Biochemist: This site on a Dabb family protein from Myxococcia combines a strand bearing charged side chains with helices bearing both greasy and charged ones. How does a nanobody satisfy the backbone, cover the nonpolar surface and accommodate those charges all at once?

The target sequence is MIERVVLIKLKDEFATDEGRIKFREQTLSALKDLDPIQTLKVGIPADPASEESWDIVILLRFDSIADVDIYVPHPDHRRYVDEILMPQTECKKAWNFSLGD

The starting nanobody is QVQLQESGGGLVQAGGSLRLSCAASGRTDILNLMGWFRQAPGKEREFVAAVYLEDGITYYADSVKGRFTISRDNAKNTVFLQMNSLKPEDTAVYYCAGREEIYYGTSSYMRMYWGKGTQVTVSS

The predicted pose of the binder on its target:
Amino acid sequence: MIERVVLIKLKDEFATDEGRIKFREQTLSALKDLDPIQTLKVGIPADPASEESWDIVILLRFDSIADVDIYVPHPDHRRYVDEILMPQTECKKAWNFSLGD
Amino acid sequence: QVQLQESGGGLVQAGGSLRLSCAASGRTDILNLMGWFRQAPGKEREFVAAVYLEDGITYYADSVKGRFTISRDNAKNTVFLQMNSLKPEDTAVYYCAGREEIYYGTSSYMRMYWGKGTQVTVSS
């Protein structure tokens, strides 16, 4: 079981309560039915201190690292990155973690 | 660490042409892609065209294919957008974008750099 963690810092003009909620909704809509994603969660900061660091977290569950290799170049994922993520994002980091099964 | 400066915007009649330029300065060696986005009043910013700086592979939005051409200079720090057969619907602020991207397998770091934008107005 793989948890892929994506952290996104939005451009200042989008880094507002309204902007984070909109970005979350766009992300959920674009990715929710994309194979091979098993579960998708998108978070916004839970407190003011967290707002100073990252604006969005995307949590994706996969059965294996091979499924991540399918997901990353997938055309629907690339369209999401090009049309939704890049125009609103200052920087992004992504990592894969094994959950021990 | 990277500054982007657009030029070449202006007012043009429908059917006309403009050429936009974007010069990157600073740590330009970290960029793997440069491109153009645009934003019309009351609309969201949309992708227009991009070029991968090492291999020169280009991508275009469907709305501009056949009319716009993106290119780069030999030093890979300036990109151009040749806009032909301009339509009133092309009226927007055009933003240069640069992408820094580092891969560790499928793990990654990405950062976007943006210019201040240049106005393109296409009159009927």
């Amino acid at each position: 079981m793989i948890e892929r963690v994506v952290l996104i810092k939005l451009k200042d003009e989008f880094a507002t309560d309204e902007g984070r909620i909109k970005f979350r909704e766009q992300t959920l809509s674009a990715l929710k039915d994309l194979d091979p994603i098993q579960t998708l969660k998108v978070g916004i900061p839970a407190d003011p201190a967290s707002e100073e660091s990252w604006d969005i977290v995307i949590l994706l569950r996969f059965d294996s690292i091979a499924d991540v290799d399918i997901y990353v170049p997938h055309p629907d994922h690339r369209r999401y990155v090009d049309e939704i993520l890049m125009p609103q994002t200052e920087c992004k980091k992504a990592w894969n973690f094994s959950l021990g099964d | 660490q990277v500054q982007l400066q657009e030029s070449g915007g202006g007012l043009v009649q429908a059917g006309g042409s403009l050429r936009l330029s974007c010069a990157a300065s600073g740590r330009t060696d970290i960029l793997n892609l440069m491109g153009w986005f645009r934003q019309a009043p009351g609309k969201e910013r949309e992708f227009v065209a991009a070029v991968y700086l090492e291999d020169g592979i280009t991508y275009y939005a469907d709305s501009v294919k056949g009319r716009f051409t993106i290119s780069r200079d030999n030093a890979k720090n300036t990109v151009f957008l040749q806009m032909n057969s301009l339509k009133p619907e092309d009226t927007a602020v055009y933003y240069c974008a640069g992408r820094e991207e580092i891969y560790y397998g499928t793990s990654s770091y990405m950062r976007m750099y943006w210019g201040k934008g240049t106005q393109v107005t296409v009159s009927s």

Structural biologist: Every structure and binding effect here is computed rather than measured. Numbering runs sequentially along each chain, with no antibody scheme. At the start, the binder's CDR3 residues S108, M110 and M112 form backbone hydrogen bonds with target A94, K92 and E90. We call the best design so far the parent.

Biochemist: Is Y109V bad news for binding?

Structural biologist: No, good news: predicted binding rises sharply, and this mutant becomes the parent. Both side chains at this CDR3 position rest against target K93, while binder E101 gains a salt bridge to target K92. Valine favors extended backbones, so it may steady the strand pairing.

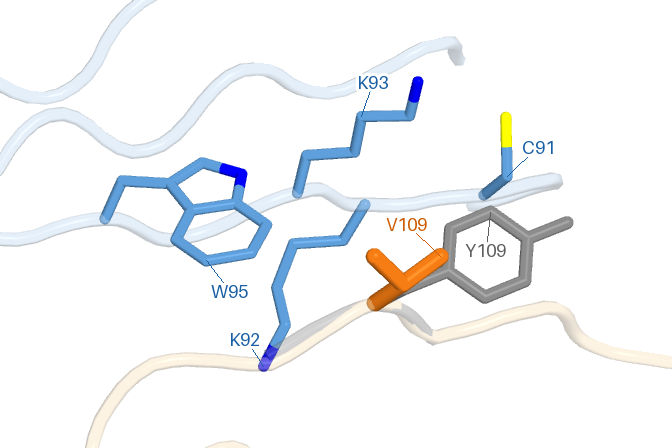
Y109V beside target C91, K92, K93 and W95, with the old side chain gray, the new one orange and target residues blue. Dashes in these pictures mark polar contacts in a single prediction; the discussion ignores those that don't recur across predictions.

Biochemist: Could you say whether Y104I is a favorable swap?

Structural biologist: No, it is predicted to be unfavorable, so the parent stays. In CDR3, Y104 lies against target W95, whereas isoleucine finds no lasting contact. A flat ring probably meets the indole better than a shorter, branched chain can.

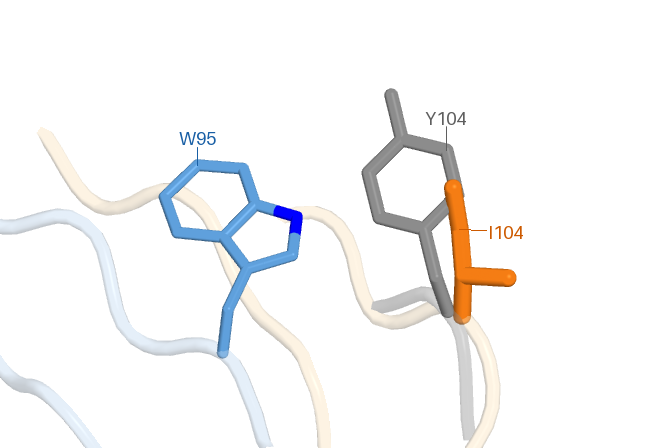
Y104I with target W95.

Biochemist: Does S108D make the nanobody bind better?

Structural biologist: No, it is expected to bind far worse. Serine's backbone pairs with target A94, but the aspartate mutant cannot be placed reliably, so its contacts are unknown. Aspartate's charge and poor fit in strands are possible reasons.

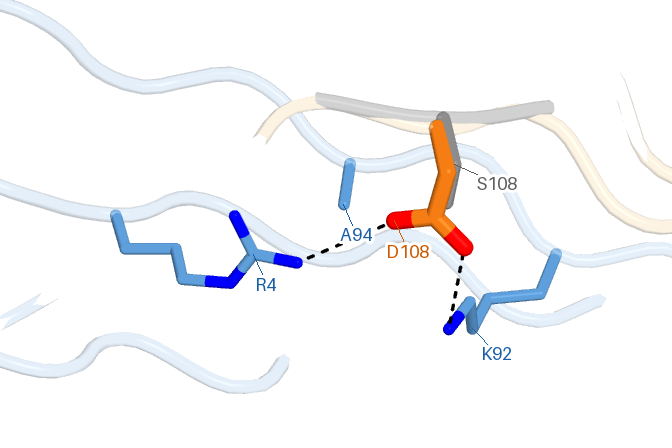
S108D with target R4, K92 and A94.

Biochemist: In which direction does M110Q push binding?

Structural biologist: Steeply downward, in the prediction. The binder's methionine nestles against target L85, T89 and K92; with glutamine, no convincing complex emerges. The two are similar in length, which suggests that this spot needs a nonpolar side chain.

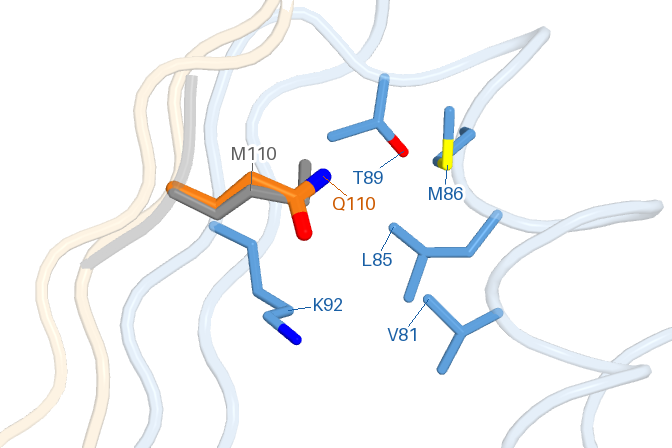
M110Q among target V81, L85, M86, T89 and K92.

Biochemist: Does Y59R give better affinity than the parent has?

Structural biologist: Yes, better predicted affinity, and the swap is carried forward. This CDR2 tyrosine leans on target D82. Arginine keeps that contact and adds a salt bridge to it, which plausibly outweighs repulsion from nearby target R79. Binder R99 also settles against target M86.

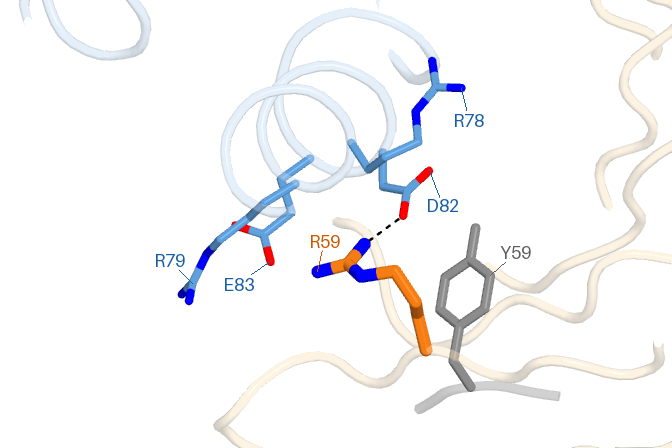
Y59R with target R78, R79, D82 and E83.

Biochemist: Is S108Q bad news?

Structural biologist: Yes, modelled binding suffers, and serine stays. Glutamine retains the backbone bond to target A94 and both touches and hydrogen-bonds to target K92. However, that lysine loses its salt bridge with binder E101, so the new contact may displace a more useful one.

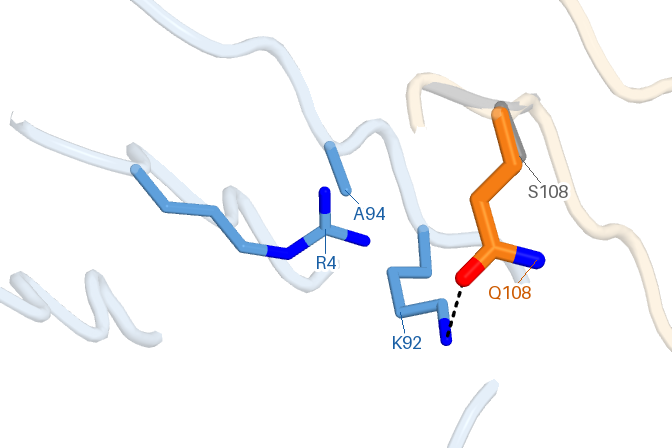
S108Q with target R4, K92 and A94.

Biochemist: Would you call Y52W favorable?

Structural biologist: It is computed to be neutral, so the parent is unchanged. In CDR2, tyrosine only grazes target R78 and D82, and tryptophan just brushes R78. The larger ring apparently finds little more to hold.

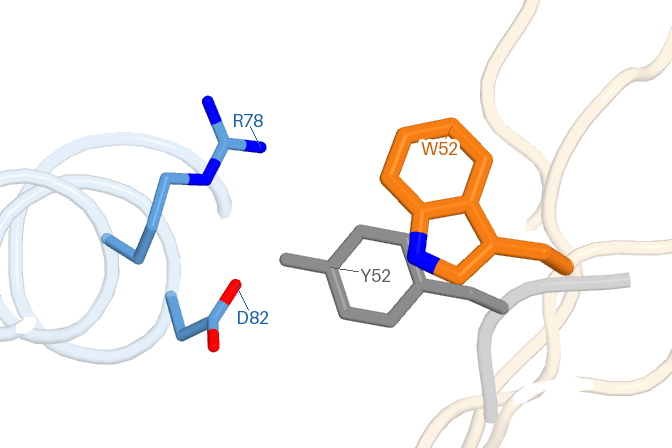
Y52W near target R78 and D82.

Biochemist: Does I102T improve binding?

Structural biologist: No, predicted binding stays about the same, and isoleucine remains. Neither residue at this CDR3 position engages the target consistently, which is probably why the change in polarity matters so little.

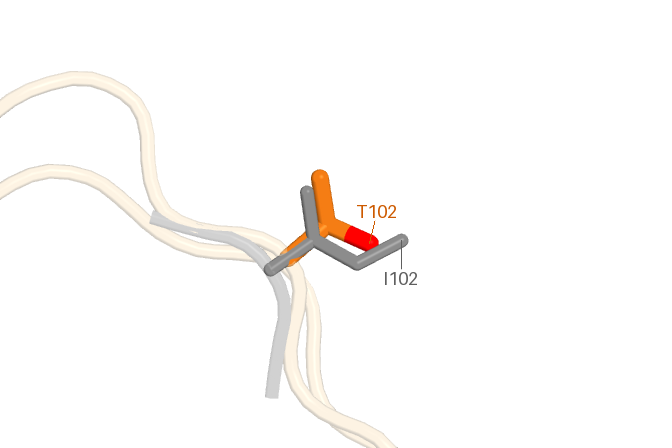
I102T, with no target residue close enough to draw.

Biochemist: Which way does Y104F move binding?

Structural biologist: Nowhere; the prediction stays put, and so does the parent. Phenylalanine lies against target W95 as tyrosine does. Together with the isoleucine result, this suggests that the ring matters and the hydroxyl is dispensable.

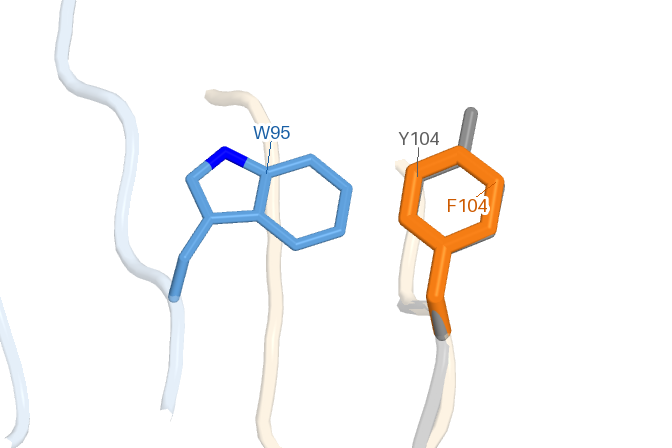
Y104F with target W95.

Biochemist: Do E101R, Y103Q and M110E together give better affinity than the parent has?

Structural biologist: No, far poorer predicted affinity. Within CDR3, arginine at 101 forfeits the salt bridge to target K92, and position 103 has no stable contact either way. Glutamate at 110 keeps the backbone bond and forms its own salt bridge with K92, but leaves target L85, T89 and C91. Binder R99 also comes off target M86. Lost nonpolar contact may contribute, though no single swap can be blamed.

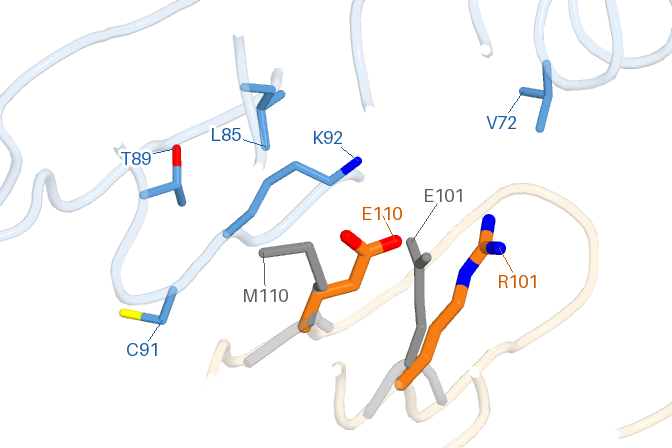
M110E and E101R with target V72, L85, T89, C91 and K92.

Biochemist: Is S107R bad news for binding?

Structural biologist: Yes, predicted binding suffers badly. This CDR3 position still touches target W95, and binder Y52 and R99 gain polar bonds to target D82. But binder Y104 loses target W95, binder E101 loses target K92, and binder T106 loses target D69. The long side chain seems to unsettle the surrounding loop.

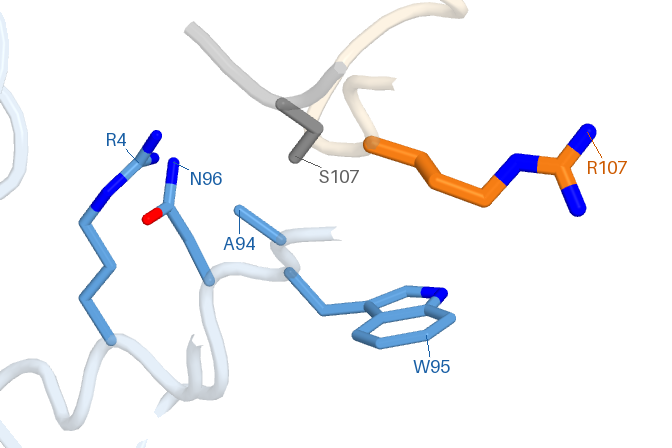
S107R with target R4, A94, W95 and N96.

Biochemist: Is the combination of S107G, V109Y and M110W favorable?

Structural biologist: No, it is modelled as unfavorable. Glycine only skims target A94 and W95, tyrosine touches target C91 as well as K93, and tryptophan gains target M86 while losing C91. Also gone are binder R99's contact with target M86, binder E101's bridge to target K92 and binder T106's backbone bond to target R4. Undoing the helpful valine swap may contribute, but the effects are entangled.

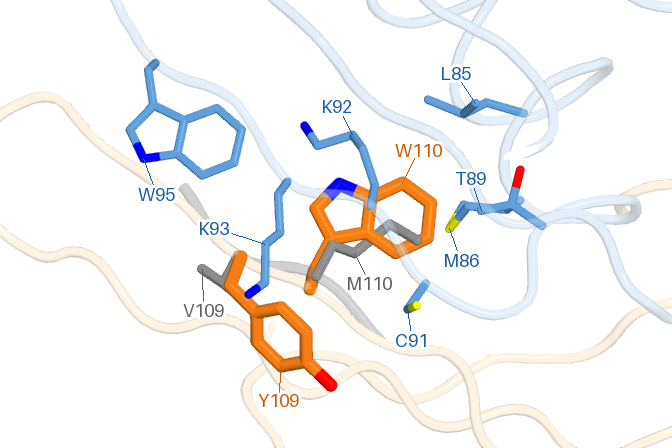
M110W and V109Y with target L85, M86, T89, C91, K92, K93 and W95.

Biochemist: Does R59H make it bind better?

Structural biologist: No, it is predicted to bind worse. Histidine touches target R79 and hydrogen-bonds to target E83, but gives up arginine's packing and salt bridge with target D82. Being shorter and mostly uncharged, it is probably a poorer partner for that aspartate.

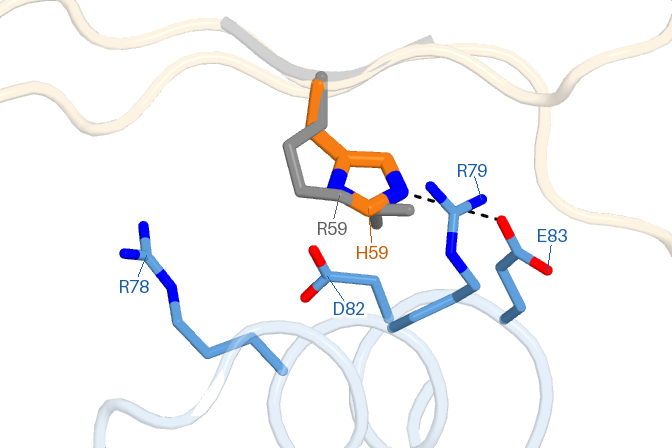
R59H with target R78, R79, D82 and E83.

Biochemist: In which direction does R111Y push binding?

Structural biologist: Far downward, by the computation. This CDR3 arginine forms a salt bridge with target E90, which neutral tyrosine cannot reproduce. That is a plausible cause, although the mutant has no trustworthy bound arrangement to confirm it.

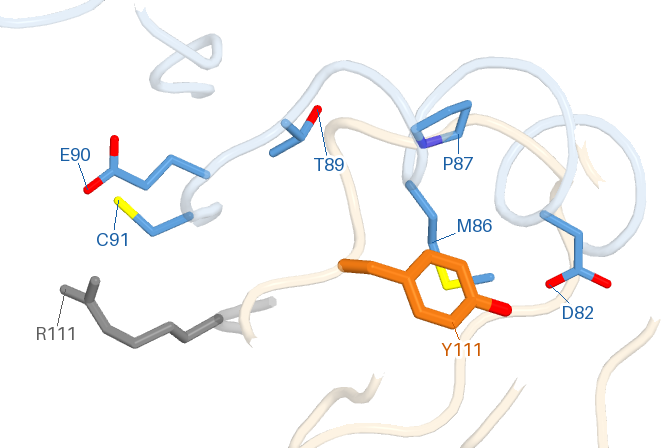
R111Y laid onto the parent's pose, with target D82, M86, P87, T89, E90 and C91.

Biochemist: Does S107W beat the parent's affinity?

Structural biologist: No, its expected affinity is much poorer. Contact with target W95 persists, and binder Y52 gains a hydrogen bond to target D82. Yet binder Y104 leaves W95, binder E101 loses target K92, and binder T106 loses its backbone bond to target R4. Arginine here causes similar losses, so bulk is the likely shared problem.

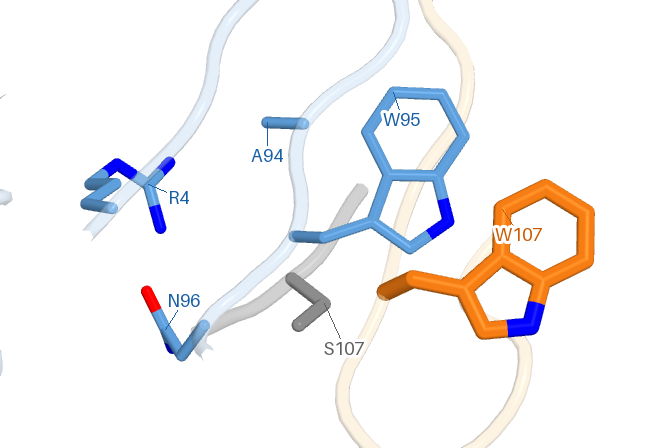
S107W with target R4, A94, W95 and N96.

Biochemist: Are D29S, Y52W and R59Y together bad news?

Structural biologist: No, good news: predicted binding rises, and this mutant becomes the parent. Position 29, in CDR1, has no persistent target contact before or after, and W52 merely brushes target R78. The restored Y59 rests on target D82, with a hydrogen bond replacing the salt bridge, and removes the positive charge near target R79. Still, Y52W alone is neutral, and arginine beats tyrosine in the earlier comparison. The contacts do not really explain the gain, which belongs to the combination.

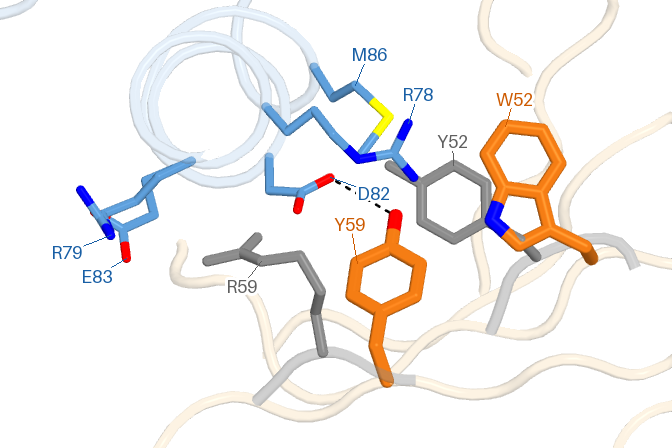
R59Y and Y52W with target R78, R79, D82, E83 and M86.

Biochemist: Could you say whether Y59V, R99H and T106S make a favorable set?

Structural biologist: No, they are predicted to be strongly unfavorable, and the parent stands. Binder Y59 normally holds target D82, and in CDR3, R99 touches target M86. Binder T106 sits against target V68, D69 and V72 while hydrogen-bonding to target R4 and N96. All three replacements are smaller and might lose packing, but without a dependable model of the complex, the cause stays open.

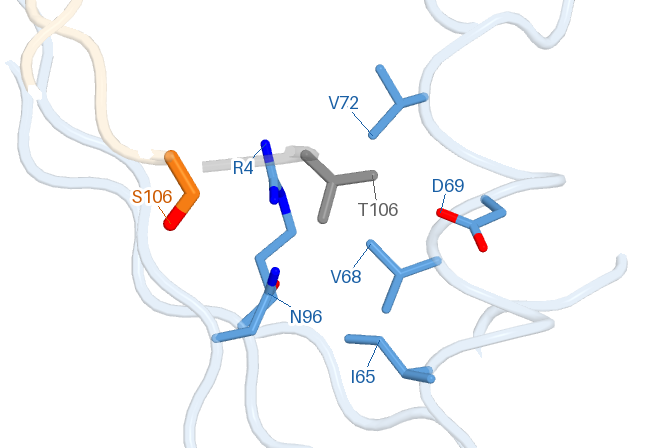
T106S laid onto the parent's pose, with target R4, I65, V68, D69, V72 and N96.

Biochemist: Does M110W alone make the nanobody bind better?

Structural biologist: No, predicted binding is far worse. Tryptophan keeps methionine's contacts with target L85, T89 and K92, including the backbone bond, and adds target M86. Meanwhile, K92 gains a hydrogen bond from binder S108 but loses its salt bridge with binder E101. The rigid ring may fit awkwardly where flexible methionine adapts.

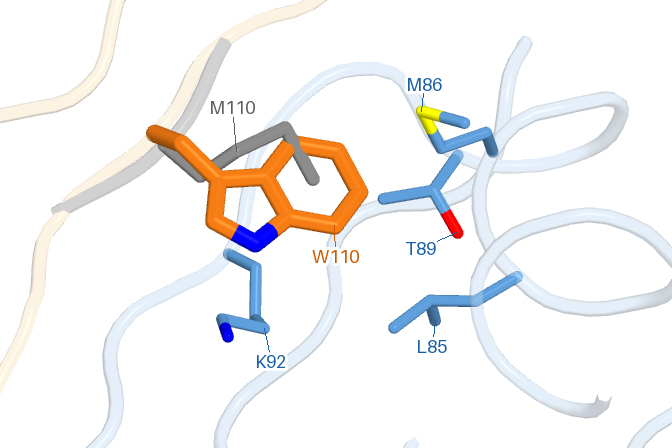
M110W with target L85, M86, T89 and K92.

Biochemist: Which design comes out best overall?

Structural biologist: The one carrying D29S, Y52W and Y109V, with position 59 back to its original tyrosine. It is predicted to bind far better than the starting nanobody, and its interface is modelled with confidence.

Its sequence is QVQLQESGGGLVQAGGSLRLSCAASGRTSILNLMGWFRQAPGKEREFVAAVWLEDGITYYADSVKGRFTISRDNAKNTVFLQMNSLKPEDTAVYYCAGREEIYYGTSSVMRMYWGKGTQVTVSS

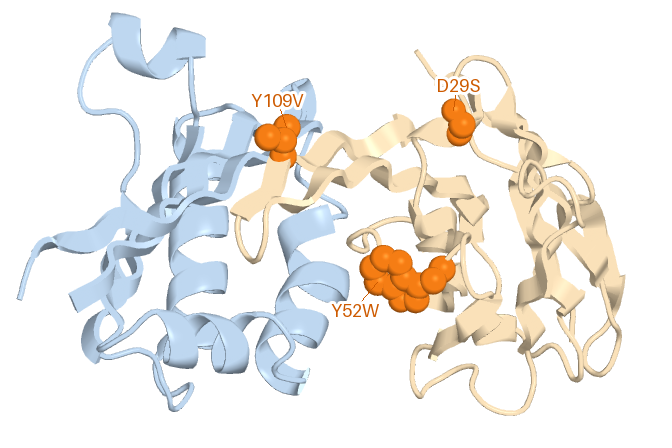
The whole final complex, with the target pale blue, the binder pale orange and side chains that differ from the start as orange spheres.

Biochemist: So what does this target want from a binder?

Structural biologist: The predictions favor a CDR3 that pairs its backbone with the target strand through binder positions 108, 110 and 112. Along that stretch, they favor small serines at 107 and 108, valine at 109 and flexible, nonpolar methionine at 110. Binder R111 and E101 supply opposite charges for target E90 and K92, and an aromatic ring at binder 104 covers target W95.

On the helical side, they favor a residue at binder 59 that reaches target D82, either tyrosine or arginine depending on the accompanying swaps. Binder T106 meets target V68, D69 and V72, while binder F37, M112 and W114 cover the patch at target M86 and P87, though no single swap tests these residues.

The predictions argue against bulk at binder 107, aspartate or glutamine at 108, a polar or oversized residue at 110, and removing the ring at 104 or the arginine at 111. They tend to favor preserving the loop's existing contacts over adding new ones at their expense.